Nanobody variants against a Panicoideae lipid transfer protein relative

The starting design is a 122-residue nanobody (VHH) that sits against a helix and neighboring loops of its target, a bifunctional inhibitor/plant lipid transfer protein/seed storage helical domain-containing protein from Panicoideae. All structures and binding outcomes here are computed predictions, not laboratory measurements.

Target sequence: MSPNVMLQLLVFSLVFTMFTTHQALGEKDCYHERDSVKHDCKKTIKINHPYDPPTAECIGAVKLSDMVCICRILTTDDEKEISVPKLLRLAEECNRPVPAGSKCGSQTVGH

Starting nanobody: QVQLQESGGGLVQPGGSLRLSCAASGFPAIIYEMSWVRQAPGEGREWVSSINVESGSTYYDDSVKGRFTIARDNVKNTLYLLMDSLKSDDTAVYYCTTLFYDRSRGRYPVVWGQGTQVTVSS

In silico complex, binder last:
């Protein structure tokens, strides 16, 4: 087996590993962040009350969170408790805006 | 831009009734929720009632449940608060507020009206 074929196989393996690691990180690691934002920000984003300014604890939870990831994993059960438009406003106030056109639970931002 | 204007406040005696109105204008906007919030002199703001625009679901603070009714006229884009069995504790400025999407700015602002005074005294 030639040295060039061995090197190409090693390069493909390394690239594949890097690629799969990036996809996994972007898709799975925000359930704890969602639960923290739901808990610490409930007064601000609950469905049956107007938007209430966030507490320092709520702001901290949002600033430590990947808000795009949270939006992607919201369930219909989550939306029975929290309002997606209020969550999007909260992200803006915490300087973590979710881009227009992104999915957020059952909604698309700006729709 | 988007504006809310309350009306219908006034002076009433205990046990009386009032209907507040909130006219919304300047909306090429997606409205998600409309609410009434009140503020008595020297006090913080107190939530009164909300309506979810999509579902039509209504919500009330316990202190007004059974006495107040929130309703929305979708055609006129007007929010109402029907207040019955008024008490002195209901004396406050009543604000209409909403959260919407502003397409021109790509943002989710909150807008408040100027308020309408309700005074309940004998």
């Amino acid at each position: 087996m030639s040295p060039n074929v061995m090197l190409q196989l090693l390069v493909f393996s390394l690239v594949f590993t890097m690629f799969t690691t990036h996809q996994a990180l972007g898709e799975k690691d925000c359930y704890h962040e969602r639960d923290s934002v739901k808990h610490d920000c409930k007064k601000t984003i609950k469905i049956n009350h107007p938007y209430d300014p966030p507490t320092a604890e709520c702001i901290g939870a949002v600033k430590l969170s990947d808000m795009v990831c949270i939006c992607r994993i919201l369930t219909t059960d989550d939306e029975k408790e929290i309002s997606v438009p209020k969550l999007l406003r909260l992200a803006e106030e915490c300087n973590r805006p979710v881009p227009a056109g992104s999915k957020c639970g059952s909604q698309t931002v700006g729709h | 831009q988007v504006q809310l204007q309350e009306s219908g406040g006034g002076l009433v005696q205990p046990g009386g009734s009032l209907r507040l109105s909130c006219a919304a204008s300047g909306f090429p906007a997606i409205i998600y929720e409309m609410s009434w919030v009140r503020q008595a002199p020297g006090e913080g703001r107190e939530w009164v009632s909300s309506i979810n625009v999509e579902s039509g679901s209504t919500y009330y603070d316990d202190s007004v449940k059974g006495r107040f009714t929130i309703a929305r006229d979708n055609v006129k884009n007007t929010l109402y608060l029907l207040m019955d069995s008024l008490k002195s504790d209901d004396t406050a400025v009543y604000y209409c507020t909403t959260l919407f999407y502003d397409r021109s700015r790509g943002r989710y602002p909150v807008v408040w009206g100027q308020g309408t005074q309700v005074t309940v005294s004998s």

Residues are numbered sequentially along each chain, not by an antibody scheme. From the binder's CDR3 loop, Leu99 and Tyr108 lie against the target helix that bears Pro85, Lys86 and Arg89. In CDR1, Glu33 forms a salt bridge with target Lys86, while the binder's Ser35, Trp47 and Tyr59 meet the target loop from Asn48 to Pro50. Every edit is made to the binder, and each design is compared with its parent, the best design up to that point.

What does arginine in place of Glu33, in CDR1, do? The calculation strongly disfavors it. Glutamate pairs with the positive charge of target Lys86, whereas arginine would bring like charges together. That repulsion may be why the model cannot place this design reliably.

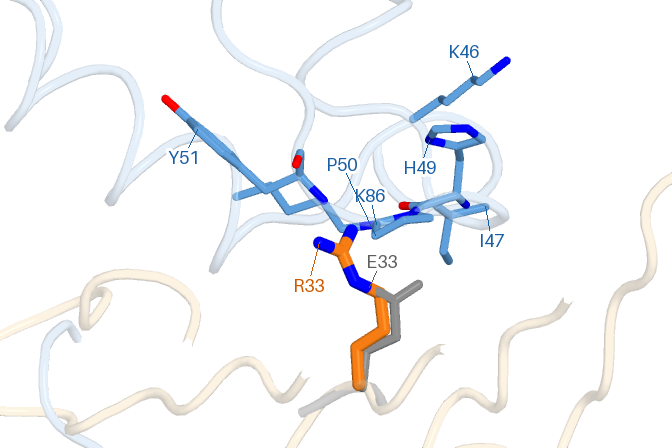
Arginine in place of Glu33, overlaid on the parent's pose, with the old side chain gray, the new one orange and target residues, including His49, Pro50 and Lys86, blue. Throughout, dashed lines are the polar contacts of just the one model drawn; the description keeps to bonds found in a majority of the models.

How does phenylalanine in place of Tyr32, also in CDR1, fare? This design is more likely to bind, by the model, and becomes the parent. Both rings rest against target Pro85, so the contacts do not explain the gain. Possibly a ring without the hydroxyl better suits this nonpolar neighbor.

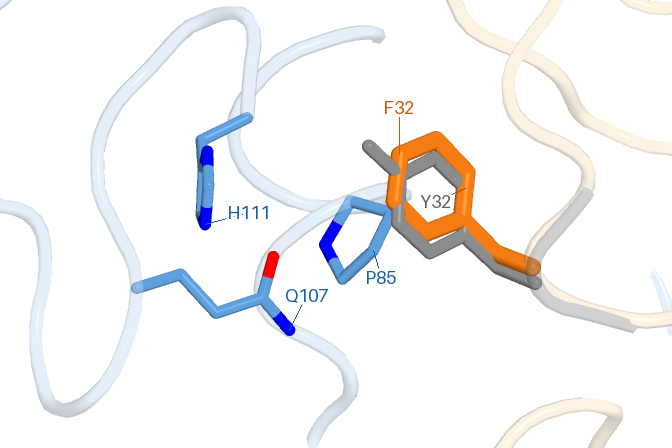
Phenylalanine in place of Tyr32, with target Pro85, Gln107 and His111.

What follows from threonine in place of Glu33 together with glycine in place of Pro109, in CDR3? The pair is heavily disfavored, and no dependable binding arrangement emerges. Threonine is short and neutral and cannot keep the salt bridge to target Lys86, while the parent's proline only grazes target Arg89. The lost charge is a reasonable suspect, but this design does not separate the edits.

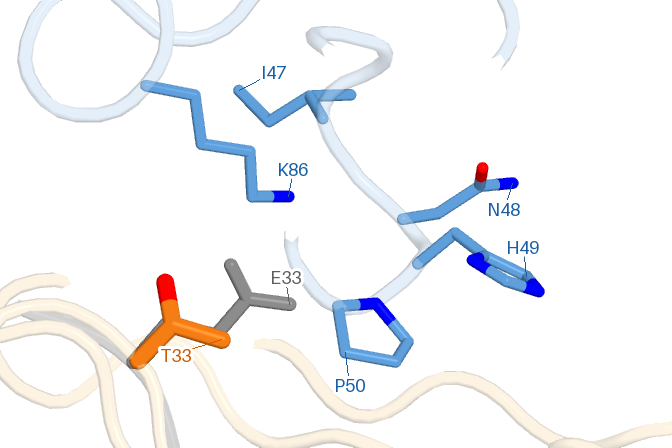
Threonine in place of Glu33, on the parent's pose, with target Asn48, Pro50 and Lys86.

What about alanine in place of Leu99, in CDR3? By the model, binding becomes far less likely. Leucine nestles against Pro85, Lys86 and Arg89 of the target helix. Alanine's methyl group probably leaves much of that space empty, and the nanobody's position becomes uncertain.

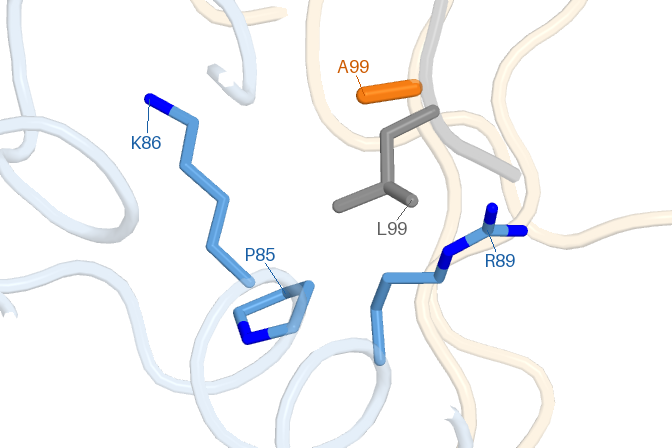
Alanine in place of Leu99, on the parent's pose, with target Pro85, Lys86 and Arg89.

How does the model treat leucine in place of Glu33? It rates the design much less likely to bind and settles on no clear complex. Leucine has roughly glutamate's bulk but offers target Lys86 no charge, which suggests that filling this space is not enough.

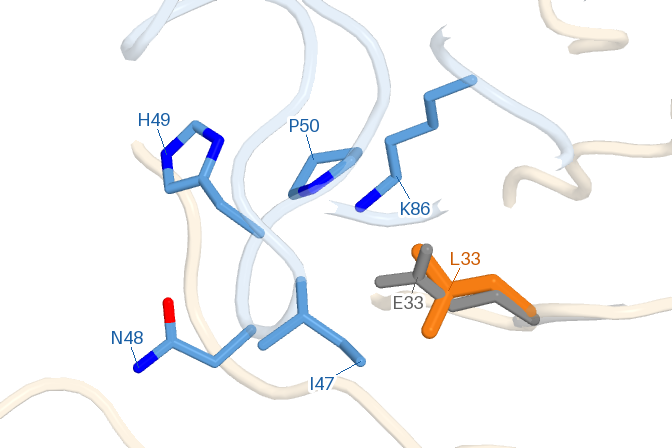
Leucine in place of Glu33, on the parent's pose, with target Asn48, His49 and Lys86.

What is the effect of threonine in place of Tyr108, in CDR3? It is disfavored by a wide margin. The tyrosine lies against target Pro85, Leu88, Arg89, Glu92 and Val109. It also hydrogen-bonds to the backbone of target Gly110, while its own backbone bonds to Arg89 and Glu92. Threonine presumably cannot span this patch, and the design has no trustworthy placement.

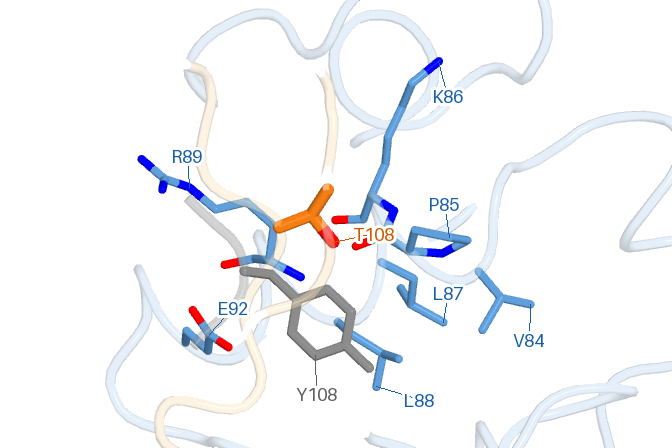
Threonine in place of Tyr108, on the parent's pose, with target Pro85, Leu88, Arg89 and Glu92.

And leucine in place of Ser35, in CDR1, with methionine in place of Tyr108? This design is far less likely to bind, by the model, which leaves its docking unresolved. The small serine sits against target Pro50, where leucine may be crowded, and methionine lacks the ring and hydroxyl that tyrosine presents to the target. Either edit could be responsible.

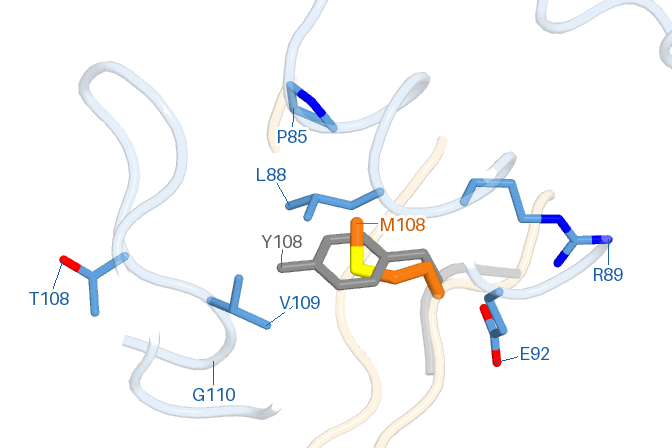
Methionine in place of Tyr108, with target Pro85, Leu88, Arg89 and Gly110.

What happens with arginine in place of Glu54, in CDR2, and lysine in place of Arg107, in CDR3? The calculation favors the pair, and both edits are carried forward. Glu54 has no consistent partner on the target, but the longer arginine hydrogen-bonds to the backbone of target His111. Lysine keeps the positive charge and the contact with target Glu92. Elsewhere, binder Trp47 gains a hydrogen bond to the backbone of target Asn48, and binder Leu99 picks up target Tyr51. The added contacts may explain the gain, though neither edit can be credited alone.

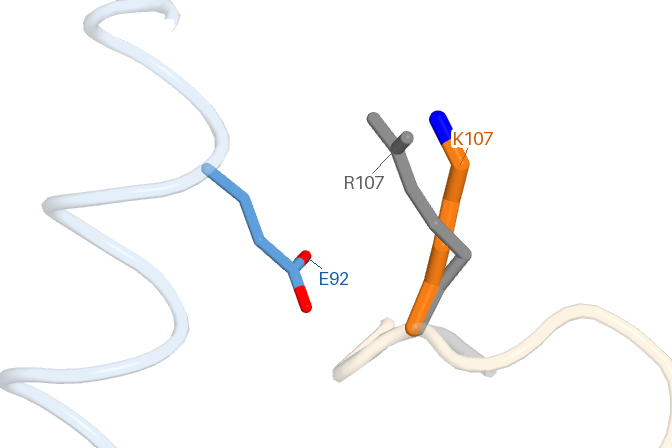
Lysine in place of Arg107, with target Glu92.

Where does glutamate in place of Tyr108 leave the design? It is strongly disfavored, with no reliable fit to the target. The edit removes the ring that covers target Pro85 and Leu88 and would put a negative charge near target Glu92. Since neutral threonine also fares badly here, losing the tyrosine may be reason enough.

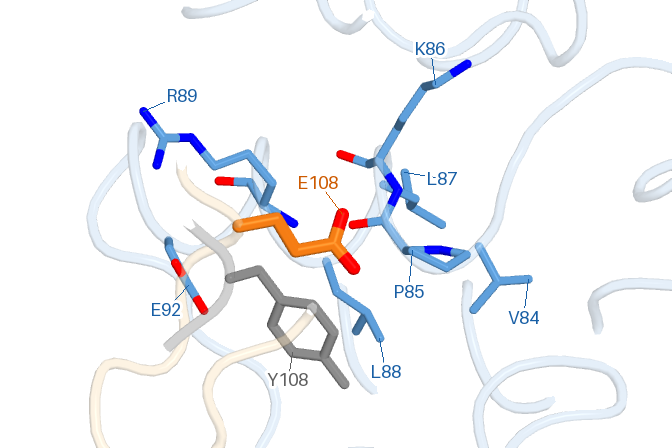
Glutamate in place of Tyr108, on the parent's pose, with target Pro85, Leu88, Arg89 and Glu92.

How does phenylalanine in place of Leu99 compare with the parent? The model finds it much less likely to bind and is unsure where it sits. In the parent, leucine fits among target Tyr51, Pro85, Lys86 and Arg89. Phenylalanine is also nonpolar, but larger and flat. Taken with the alanine result, this suggests a site that selects for size and shape.

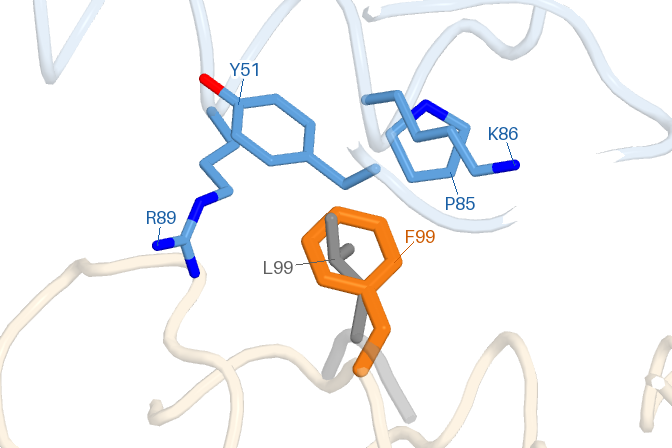
Phenylalanine in place of Leu99, with target Tyr51, Pro85, Lys86 and Arg89.

What does glycine in place of Pro109 do on its own? It is favored by the calculation, and this design becomes the parent. Like proline, glycine only brushes target Arg89. Binder Leu99 loses touch with target Tyr51, as does binder Lys107 with target Glu92, so the contacts do not account for the gain. Glycine may let the backbone beside binder Tyr108 relax. The result also points to threonine at position 33 as the trouble in the earlier pairing, although the parents differ.

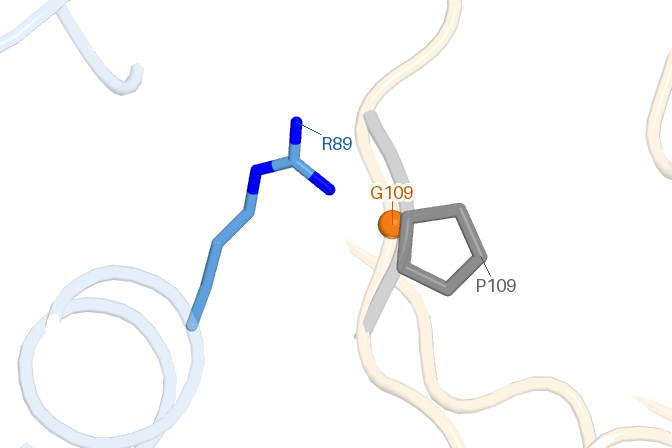
Glycine in place of Pro109, with target Arg89.

What comes of leucine in place of Glu33 plus glutamine in place of Val110, in CDR3? Binding is far less likely, by the model, and the complex is poorly defined. In this parent, Glu33 both pairs with target Lys86 and hydrogen-bonds to the backbone of target Asn48, while Val110 leans on target Tyr51. Leucine at 33 is already strongly disfavored alone, so little can be concluded about the glutamine.

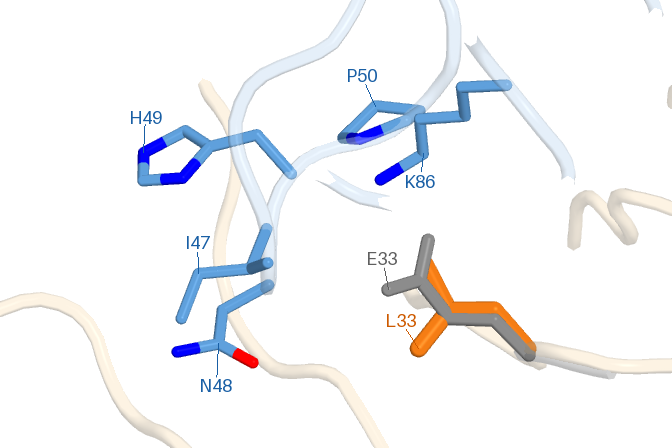
Leucine in place of Glu33, on the parent's pose, with target Asn48, Pro50 and Lys86.

How do arginine in place of Thr97 and methionine in place of Tyr101, both in CDR3, fare together? The calculation disfavors them heavily and yields no convincing placement. In the parent, the threonine touches target Pro50 and the tyrosine lies against target Gly110. A long, charged arginine may not fit beside the proline, and methionine gives up a flat ring, but their effects cannot be told apart.

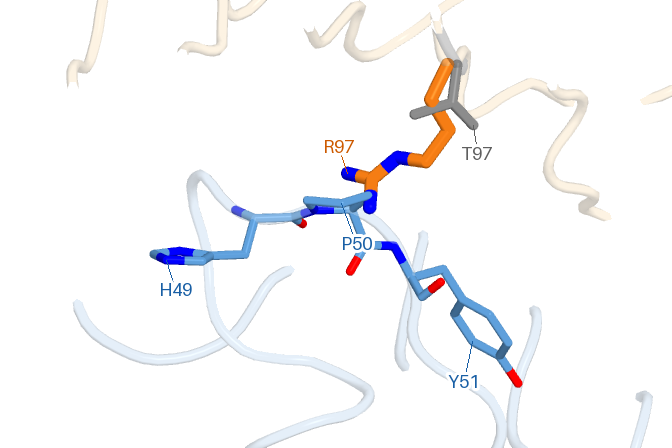
Arginine in place of Thr97, on the parent's pose, with target His49, Pro50 and Tyr51.

What about proline in place of Ser35 with valine in place of Tyr108? The model judges this design much less likely to bind and cannot orient it with any certainty. Proline could distort the binder strand facing target Pro50. Valine is probably too short to cover the target helix and has no hydroxyl for the backbone of target Gly110. Either or both may matter.

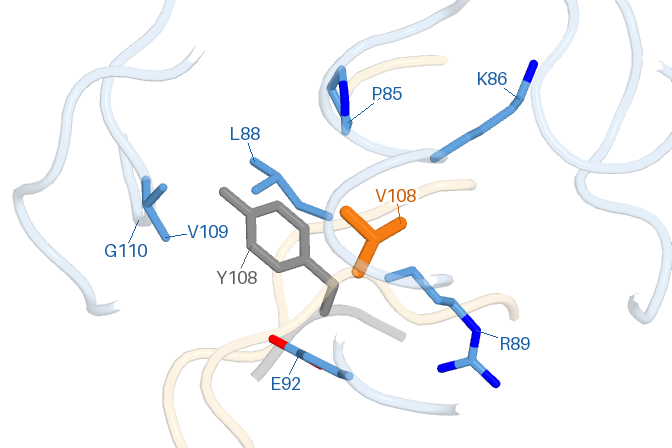
Valine in place of Tyr108, on the parent's pose, with target Pro85, Leu88, Arg89 and Gly110.

What is the result of tryptophan in place of Ser35 and threonine in place of Tyr101? The design is less likely to bind, by the model. Where serine meets only target Pro50, tryptophan also presses on His49 and Lys86 and hydrogen-bonds to the target backbone at Asn48 and His49. However, binder Glu33 loses its salt bridge, binder Thr97 leaves Pro50, and the new threonine hardly reaches target Gly110, on which the tyrosine rests. The new contacts appear not to repay those lost.

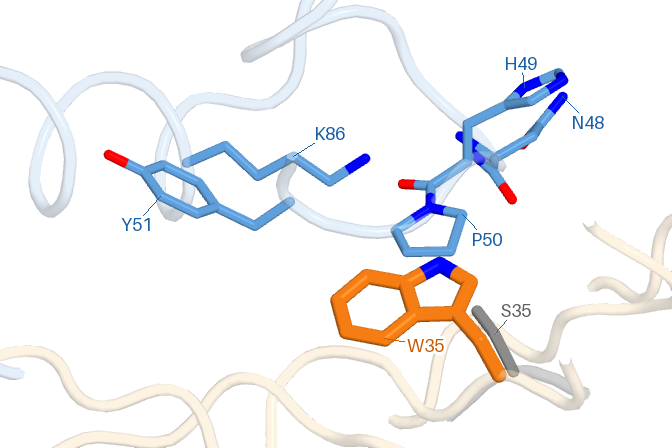
Tryptophan in place of Ser35, with target Asn48, His49, Pro50 and Lys86.

How does glutamate in place of Val110 turn out? It is strongly disfavored by the calculation. Valine's contact with target Tyr51 gives way to a salt bridge with target Arg89, and binder Trp112 comes against target Pro50. Meanwhile, binder Glu33 loses its bridge to target Lys86, and binder Trp47 loses both its bond to the target's Asn48 backbone and its contact with Pro50. The new charge pair seems to shift the interface at the expense of more valuable interactions.

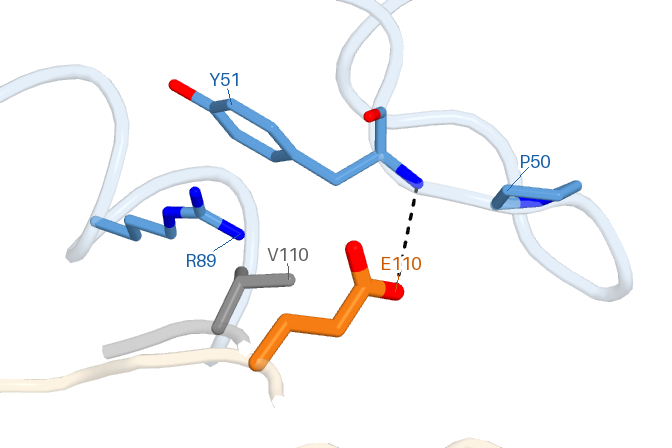
Glutamate in place of Val110, with target Pro50, Tyr51 and Arg89.

What do valine in place of Ser35 and lysine in place of Leu99 do? They make binding far less likely, by the model, and leave no well-defined complex. Lysine would put a positive charge where leucine lies against target Pro85 and the already positive Lys86 and Arg89, and branched valine may crowd target Pro50. Neither explanation is tested separately.

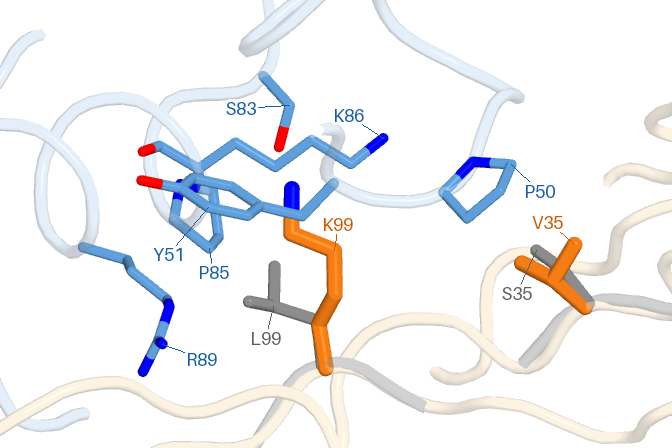
Lysine in place of Leu99 and valine in place of Ser35, on the parent's pose, with target Pro50, Pro85, Lys86 and Arg89.

The best design overall carries phenylalanine in place of Tyr32, arginine in place of Glu54, lysine in place of Arg107 and glycine in place of Pro109. The calculation favors it greatly over the start and predicts its interface with confidence.

Final nanobody: QVQLQESGGGLVQPGGSLRLSCAASGFPAIIFEMSWVRQAPGEGREWVSSINVRSGSTYYDDSVKGRFTIARDNVKNTLYLLMDSLKSDDTAVYYCTTLFYDRSRGKYGVVWGQGTQVTVSS

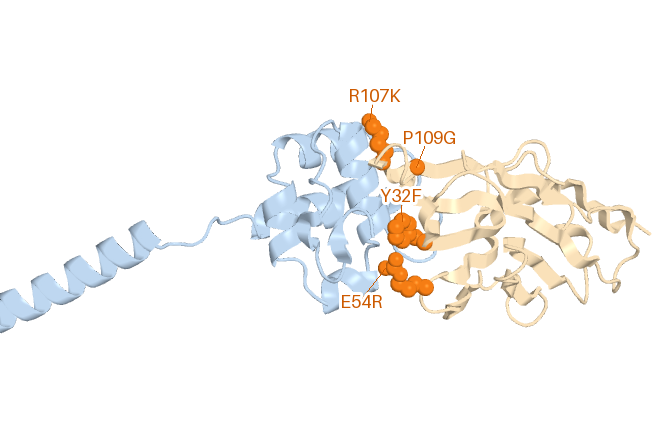
The whole final complex, with the target pale blue, the binder pale orange and the side chains that differ from the start as orange spheres.

The predictions favor a binder anchored by Glu33, Leu99 and Tyr108: a negative charge for target Lys86, a medium-sized aliphatic side chain against the target helix, and a ring that covers that helix while bonding to the backbone of target Gly110. Around these, they favor phenylalanine at binder position 32, glycine at 109, the combination of arginine at 54 and lysine at 107, and valine over glutamate at 110, beside target Tyr51. Small residues at binder positions 35 and 97 look safest against target Pro50, though both are changed only alongside other edits. By the model, the things to avoid are removing or reversing the charge at 33, shrinking or enlarging Leu99, replacing Tyr108 with a nonaromatic residue, and adding contacts that cost the salt bridge to target Lys86.